# Editing a minibinder against a Mur ligase domain

The target is a Mur ligase N-terminal catalytic domain-containing protein from the Terrabacteria group.

Target sequence: MTYYFIGIKGSGMSSLAQIMHGLGYDVMGSDKNEHFFTEVELIKKGIKIVDFNADNIKENMIIVQGNAFNDDQKKW

Starting binder: MKYLIVLEFDNGIEFVLEVDSSAEFVQRFVEELKKNARRVELIELDDDITEEEFKELKKKYGKKNYDDFRIYVI

A model of the two together, with the target as the first chain:
Amino acid sequence: MTYYFIGIKGSGMSSLAQIMHGLGYDVMGSDKNEHFFTEVELIKKGIKIVDFNADNIKENMIIVQGNAFNDDQKKW
Amino acid sequence: MKYLIVLEFDNGIEFVLEVDSSAEFVQRFVEELKKNARRVELIELDDDITEEEFKELKKKYGKKNYDDFRIYVI
């Protein structure tokens, strides 16, 4: 079971992702392909970061999404 | 059914998760989270809960500076 974080570089989002990864959960997520400081620890830990793309979503994923999001243009 | 899950890890960081899913999934999800979390609280939300009541509930169970997220199951 994979935990997929939409906007994984967000400060709260990256914190949860790193905690779950360190506990042995299968973790990945999407974000912009722009440098943001939170990516440093994610990359060091080997957490997979992909561009936003609906094709990244697979069966048996648990999707984690922030409460502040754009409802007129969904990003995955 | 809507659920609120309060999740705290050993470092004291707390997350509040909004989950709209089956009772069966949510029970398994909570059991899995309990294997590694310091505290997992599950609150079932009434169908007729108001937005104001929901905000108050999040404040009641969330500590200062919590992050809250929405959970989807694929």

All structures and binding changes described here are computational predictions, with no measurement to confirm them.

## Trial 1: F15L/L33K

F15L/L33K is predicted to impair binding severely. F15, on the binder's second strand, lies against S15, L16 and I19 of a target helix, while L33, in the binder's first helix, only grazes target M20 and Y25. The edited binder cannot be placed reliably, so the loss could come from the missing ring, the added charge or both.

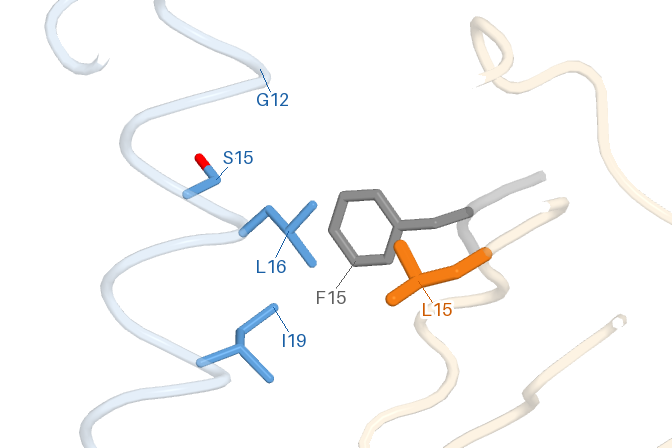
F15L near target G12, S15, L16 and I19, with the old side chain gray, the new one orange and target residues blue. These views use one predicted model apiece and draw its polar contacts as dashes; the discussion ignores those that don't recur across predictions.

## Trial 2: F15I/D68E

With F15I/D68E, the binder is predicted to bind more weakly. Isoleucine keeps contact with target L16 but loses S15 and I19. E68, on the fourth strand, retains the hydrogen bond to target N67 and adds a backbone bond. Reduced coverage of the target helix may outweigh that gain, though the edits are not separated.

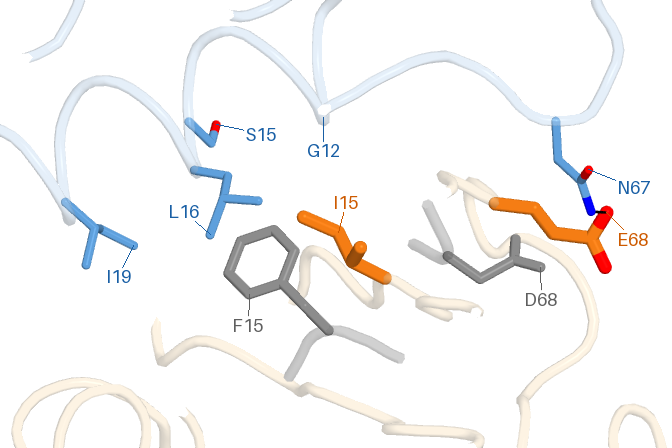
F15I/D68E with target G12, S15, L16, I19 and N67.

## Trial 3: I13R

I13R is predicted to improve binding. The second-strand isoleucine hardly reaches target I19, whereas arginine rests against it and hydrogen-bonds to target S15. A long side chain with a polar tip seems suited to serving both neighbors. Binder E32 also gains a hydrogen bond to target Y25, and I13R enters the parent sequence.

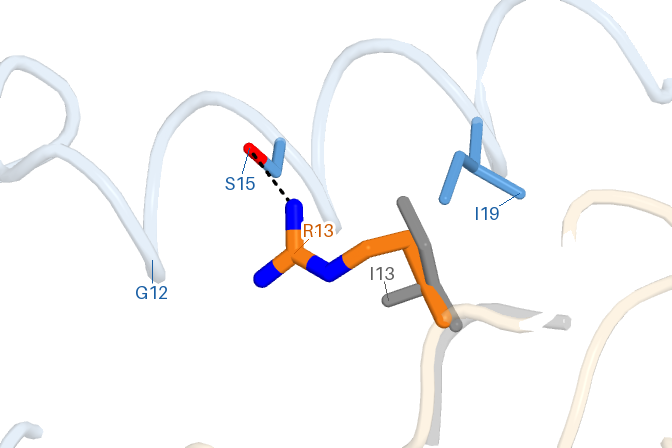
I13R with target G12, S15 and I19.

## Trial 4: F15E

F15E is predicted to diminish binding sharply, and the model finds no dependable placement for the binder. Putting a carboxylate beside target L16 and I19 probably costs both the ring's nonpolar contact and the energy of stripping water from a charge. The parent sequence keeps F15.

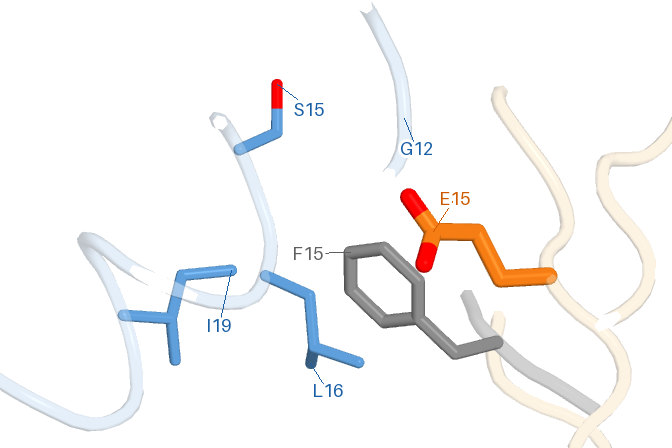
F15E with target G12, S15, L16 and I19.

## Trial 5: F29K

Predicted binding is about the same with F29K. The phenylalanine, in the first helix, touches target Y3 and I62. Lysine keeps only I62, perhaps through its hydrocarbon stem, so the ring appears dispensable. The edit is not carried forward.

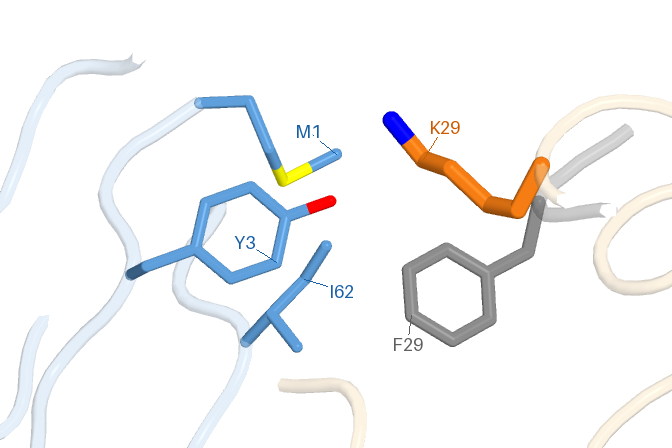
F29K with target M1, Y3 and I62.

## Trial 6: N11E/R13L

N11E/R13L is predicted to impair binding. Leucine still meets target I19 but cannot hydrogen-bond to target S15, and the binder's loop residue 11 goes from brushing I19 to having no lasting contact. This fits a useful role for arginine's polar tip, although N11E may contribute.

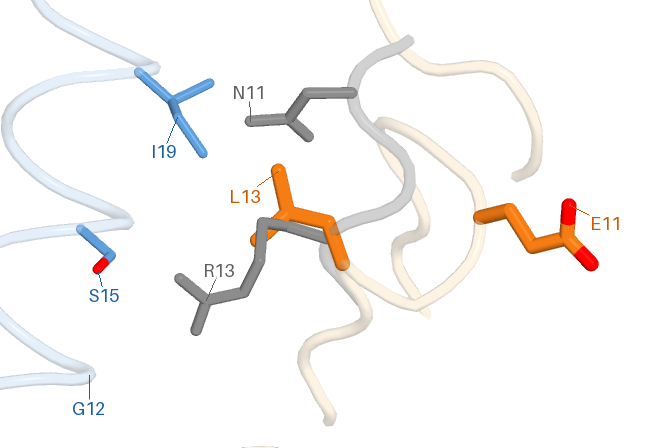
R13L and N11E with target G12, S15 and I19.

## Trial 7: F29S/Y72F

The F29S/Y72F binder is predicted to bind more weakly. Serine gives up target Y3 and I62. On the fourth strand, F72 keeps the backbone bond to target I63 and reaches target W76, but lacks the hydroxyl that bonded to target Q65. Either loss could matter.

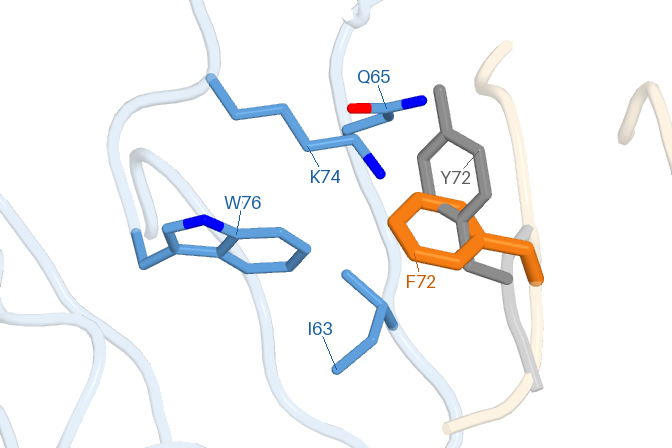
Y72F with target I63, Q65, K74 and W76.

## Trial 8: I74N

I74N leaves predicted binding essentially unchanged. Like isoleucine, asparagine at the binder's last position touches target I57 and I63 and makes backbone bonds with target N60 and M61. It adds a hydrogen bond to the backbone of target K58, while binder Y72 loses target Q65. These changes may offset each other, and I74 stays.

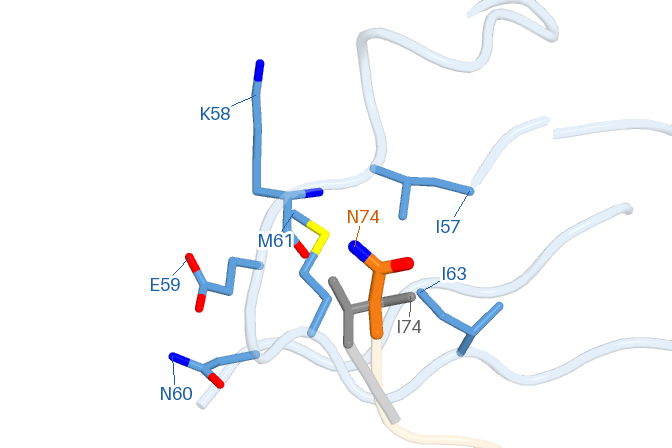
I74N with target I57, K58, E59, N60, M61 and I63.

## Trial 9: E32Y/I74Q

A large drop in binding is predicted for E32Y/I74Q. In the first helix, tyrosine stays against target Y25 but loses glutamate's side-chain hydrogen bond to it. Q74 keeps target I57 and I63 but drops the backbone bond to target N60, and binder F29 leaves target I62. These modest changes do not fully explain the size of the drop.

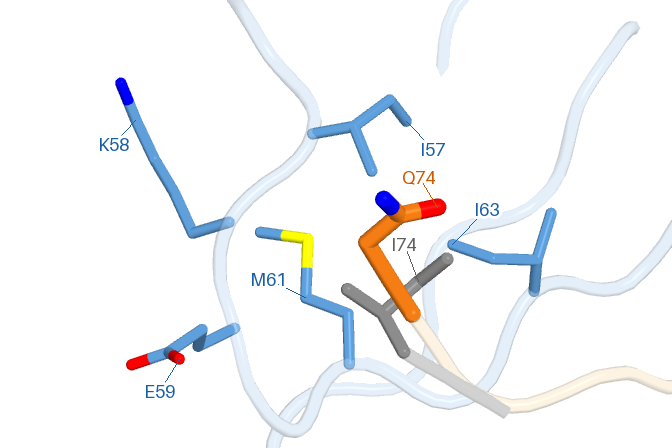
I74Q with target I57, K58, E59, M61 and I63.

## Trial 10: N36I

N36I is predicted to diminish binding. This first-helix asparagine touches target L23 and hydrogen-bonds to target Y25. Isoleucine contacts target M20, L23 and Y25 but offers no polar group, and binder F9, R13 and E32 each lose contact elsewhere. Extra nonpolar surface seems a poor trade for hydrogen bonding here.

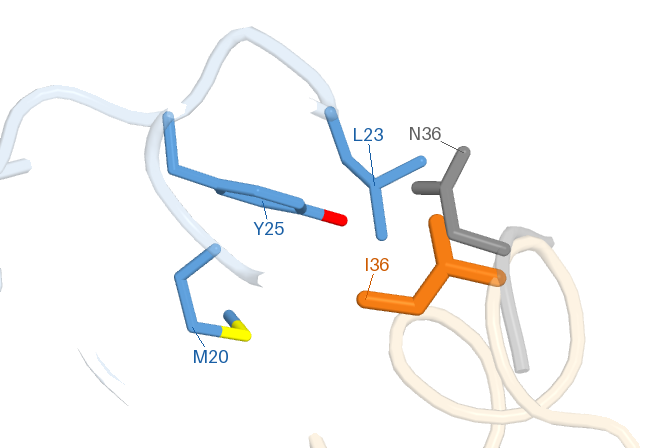
N36I with target M20, L23 and Y25.

## Trial 11: E32W/R70I

E32W/R70I is predicted to impair binding. Tryptophan leans on target Y25 without glutamate's hydrogen bonds, and binder F29 again loses target I62. On the fourth strand, I70 preserves the backbone bond with target Q65 but replaces arginine's hydrogen bond to target N67 with simple contact. Both sites lose polar interactions, so neither can be singled out.

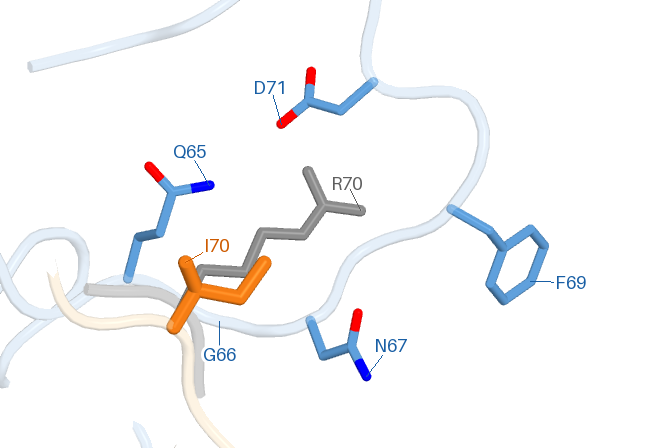
R70I with target Q65, G66, N67, F69 and D71.

## Trial 12: F25W

F25W makes little difference to predicted binding. Both rings reach from the first helix to target I62, and the larger one finds no new partner. The parent sequence retains F25.

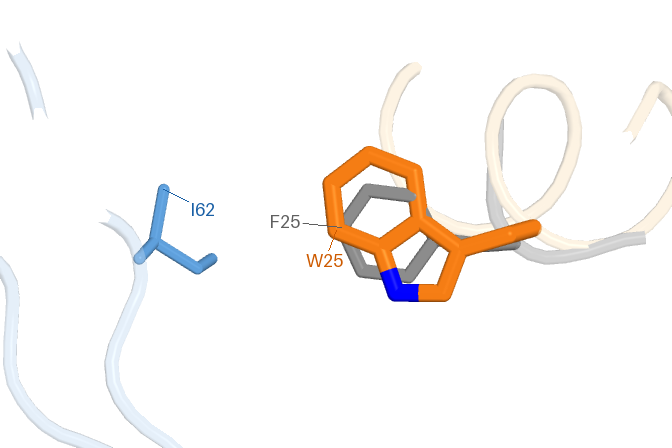
F25W beside target I62.

## Trial 13: F15Y/I74G

Binding is predicted to weaken with F15Y/I74G. Tyrosine hydrogen-bonds to target S15 but no longer lies against L16 and I19, and glycine leaves the binder's end without steady target contact. Both edits give up nonpolar contact, which the new bond apparently cannot replace.

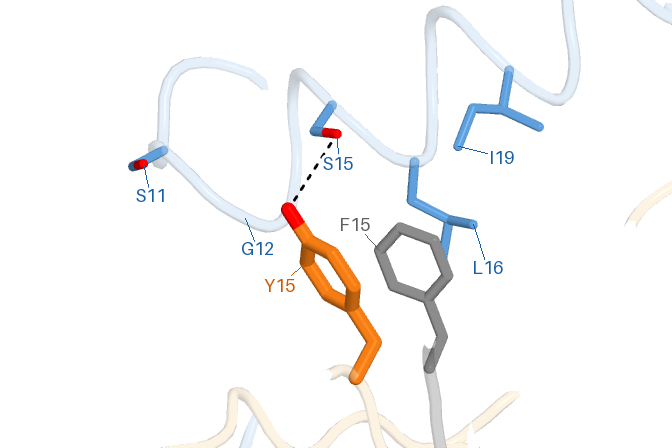
F15Y with target S11, G12, S15, L16 and I19.

## Trial 14: E32L

E32L is predicted to diminish binding. Leucine keeps the backbone bond to target Y25 but loses the side-chain bond and contact, while binder F29 slips off target I62. Together with the tyrosine and tryptophan variants, this single edit suggests that a carboxylate suits the Y25 hydroxyl better than hydrophobic bulk does.

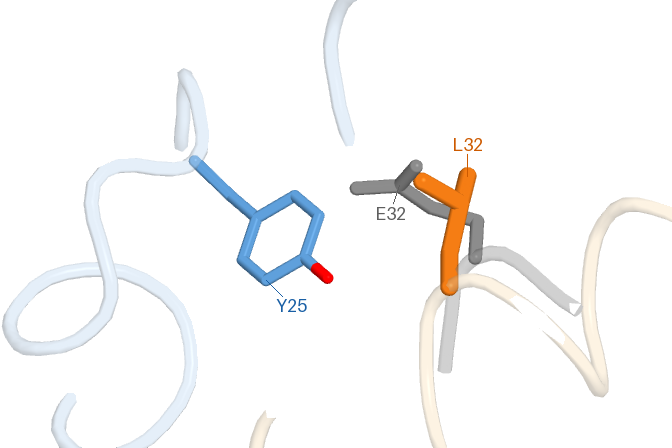
E32L beside target Y25.

## Trial 15: N36K

With N36K, predicted binding holds roughly steady. Lysine touches target L23 and Y25 and trades asparagine's hydrogen bond to Y25 for one to the L23 backbone. Binder E32 loses its bonds to Y25, but keeping a polar group at 36 may be why lysine fares better than isoleucine. N36 remains.

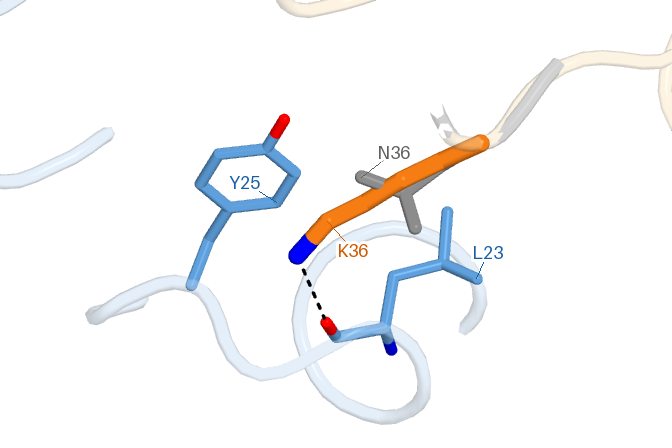
N36K with target L23 and Y25.

## Trial 16: L17F

L17F has no clear effect on predicted binding. The second-strand leucine only skims target L16, and phenylalanine makes fuller contact. Binder F9, F15 and F69 already surround L16, so another ring may add little. The edit is not kept.

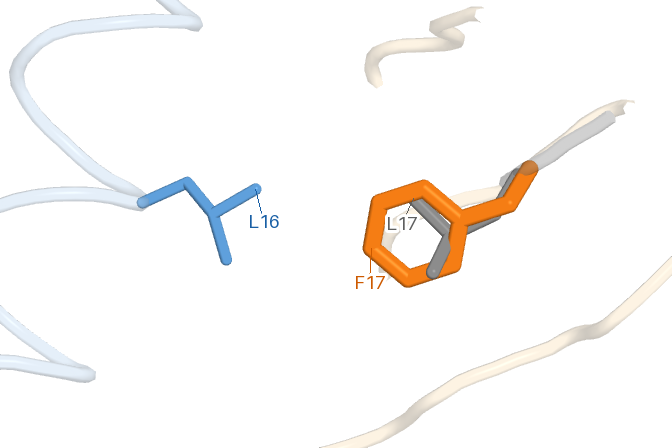
L17F beside target L16.

## Trial 17: V73P

V73P is predicted to boost binding. Valine, near the end of the fourth strand, has only glancing contact with target M61, and proline just brushes M61 and I62. Binder I74 gains side-chain contact with M61 while losing its backbone bond to target N60. The contacts do not clearly explain the gain, though proline may usefully stiffen the strand's end. V73P joins the parent sequence.

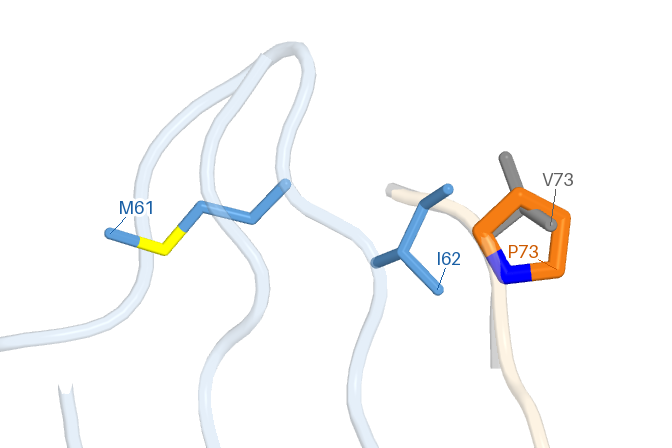
V73P with target M61 and I62.

## Trial 18: E32D/Y72K

The E32D/Y72K binder is predicted to bind more tightly. The shorter aspartate keeps the side-chain hydrogen bond and contact with target Y25, but not the backbone bond. K72 retains its backbone bond with target I63 and gives up tyrosine's side-chain contacts with target I63 and Q65. Those losses do not explain the improvement, and neither edit can be credited alone. Both are carried forward.

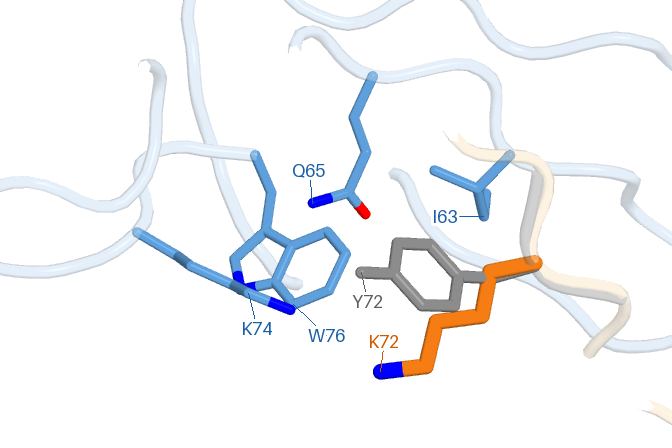
Y72K with target I63, Q65, K74 and W76.

## Trial 19: R70L

R70L is predicted to leave binding about where it was. Leucine loses arginine's hydrogen bonds to target N67 but touches it and keeps the backbone bond with target Q65. As with isoleucine, strand pairing survives, and here it may matter more than the side chain. R70 stays.

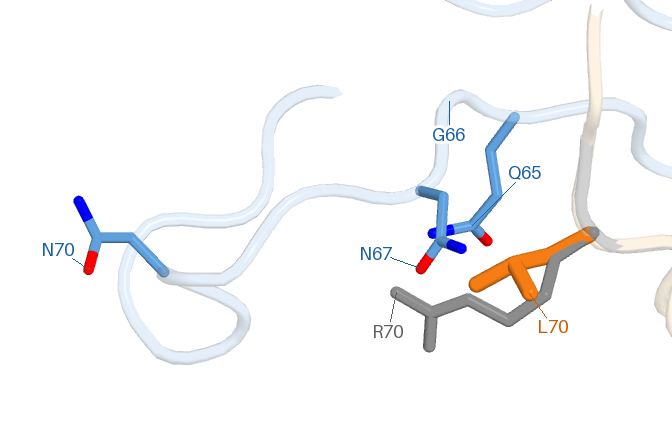
R70L with target Q65, G66, N67 and N70.

## The final design

The best design, from trial 18, carries I13R/E32D/Y72K/V73P. Its modelled interface is confident, and it is predicted to bind much more tightly than the starting binder.

Final binder: MKYLIVLEFDNGREFVLEVDSSAEFVQRFVEDLKKNARRVELIELDDDITEEEFKELKKKYGKKNYDDFRIKPI

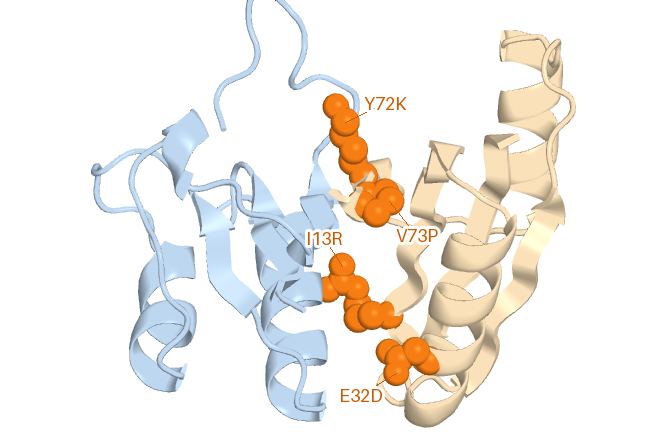
The final complex, with the target pale blue, the binder pale orange and side chains that differ from the start as orange spheres.

## What this target wants

The predictions favor nonpolar cover for the target helix around L16 and I19, supplied by binder F9, F15 and F69. Only F15 is tested, and every design replacing it fares worse, with glutamate alone enough for a large predicted loss. Next door, position 13 favors arginine, which spans target S15 and I19.

Around target Y25, the models prefer hydrogen-bonding side chains: aspartate or glutamate at binder 32, and asparagine or lysine at 36. Hydrophobic replacements at either site are best avoided.

Binder positions 70, 72 and 74 pair through their backbones with target Q65, I63 and M61. Their side chains allow some latitude: arginine or leucine at 70, tyrosine or lysine at 72 (lysine tested only with D32), and isoleucine or asparagine at 74. Proline is favored at 73. Binder 25 and 29 cover target I62, but a larger ring at 25, like an added one at 17, brings no predicted benefit.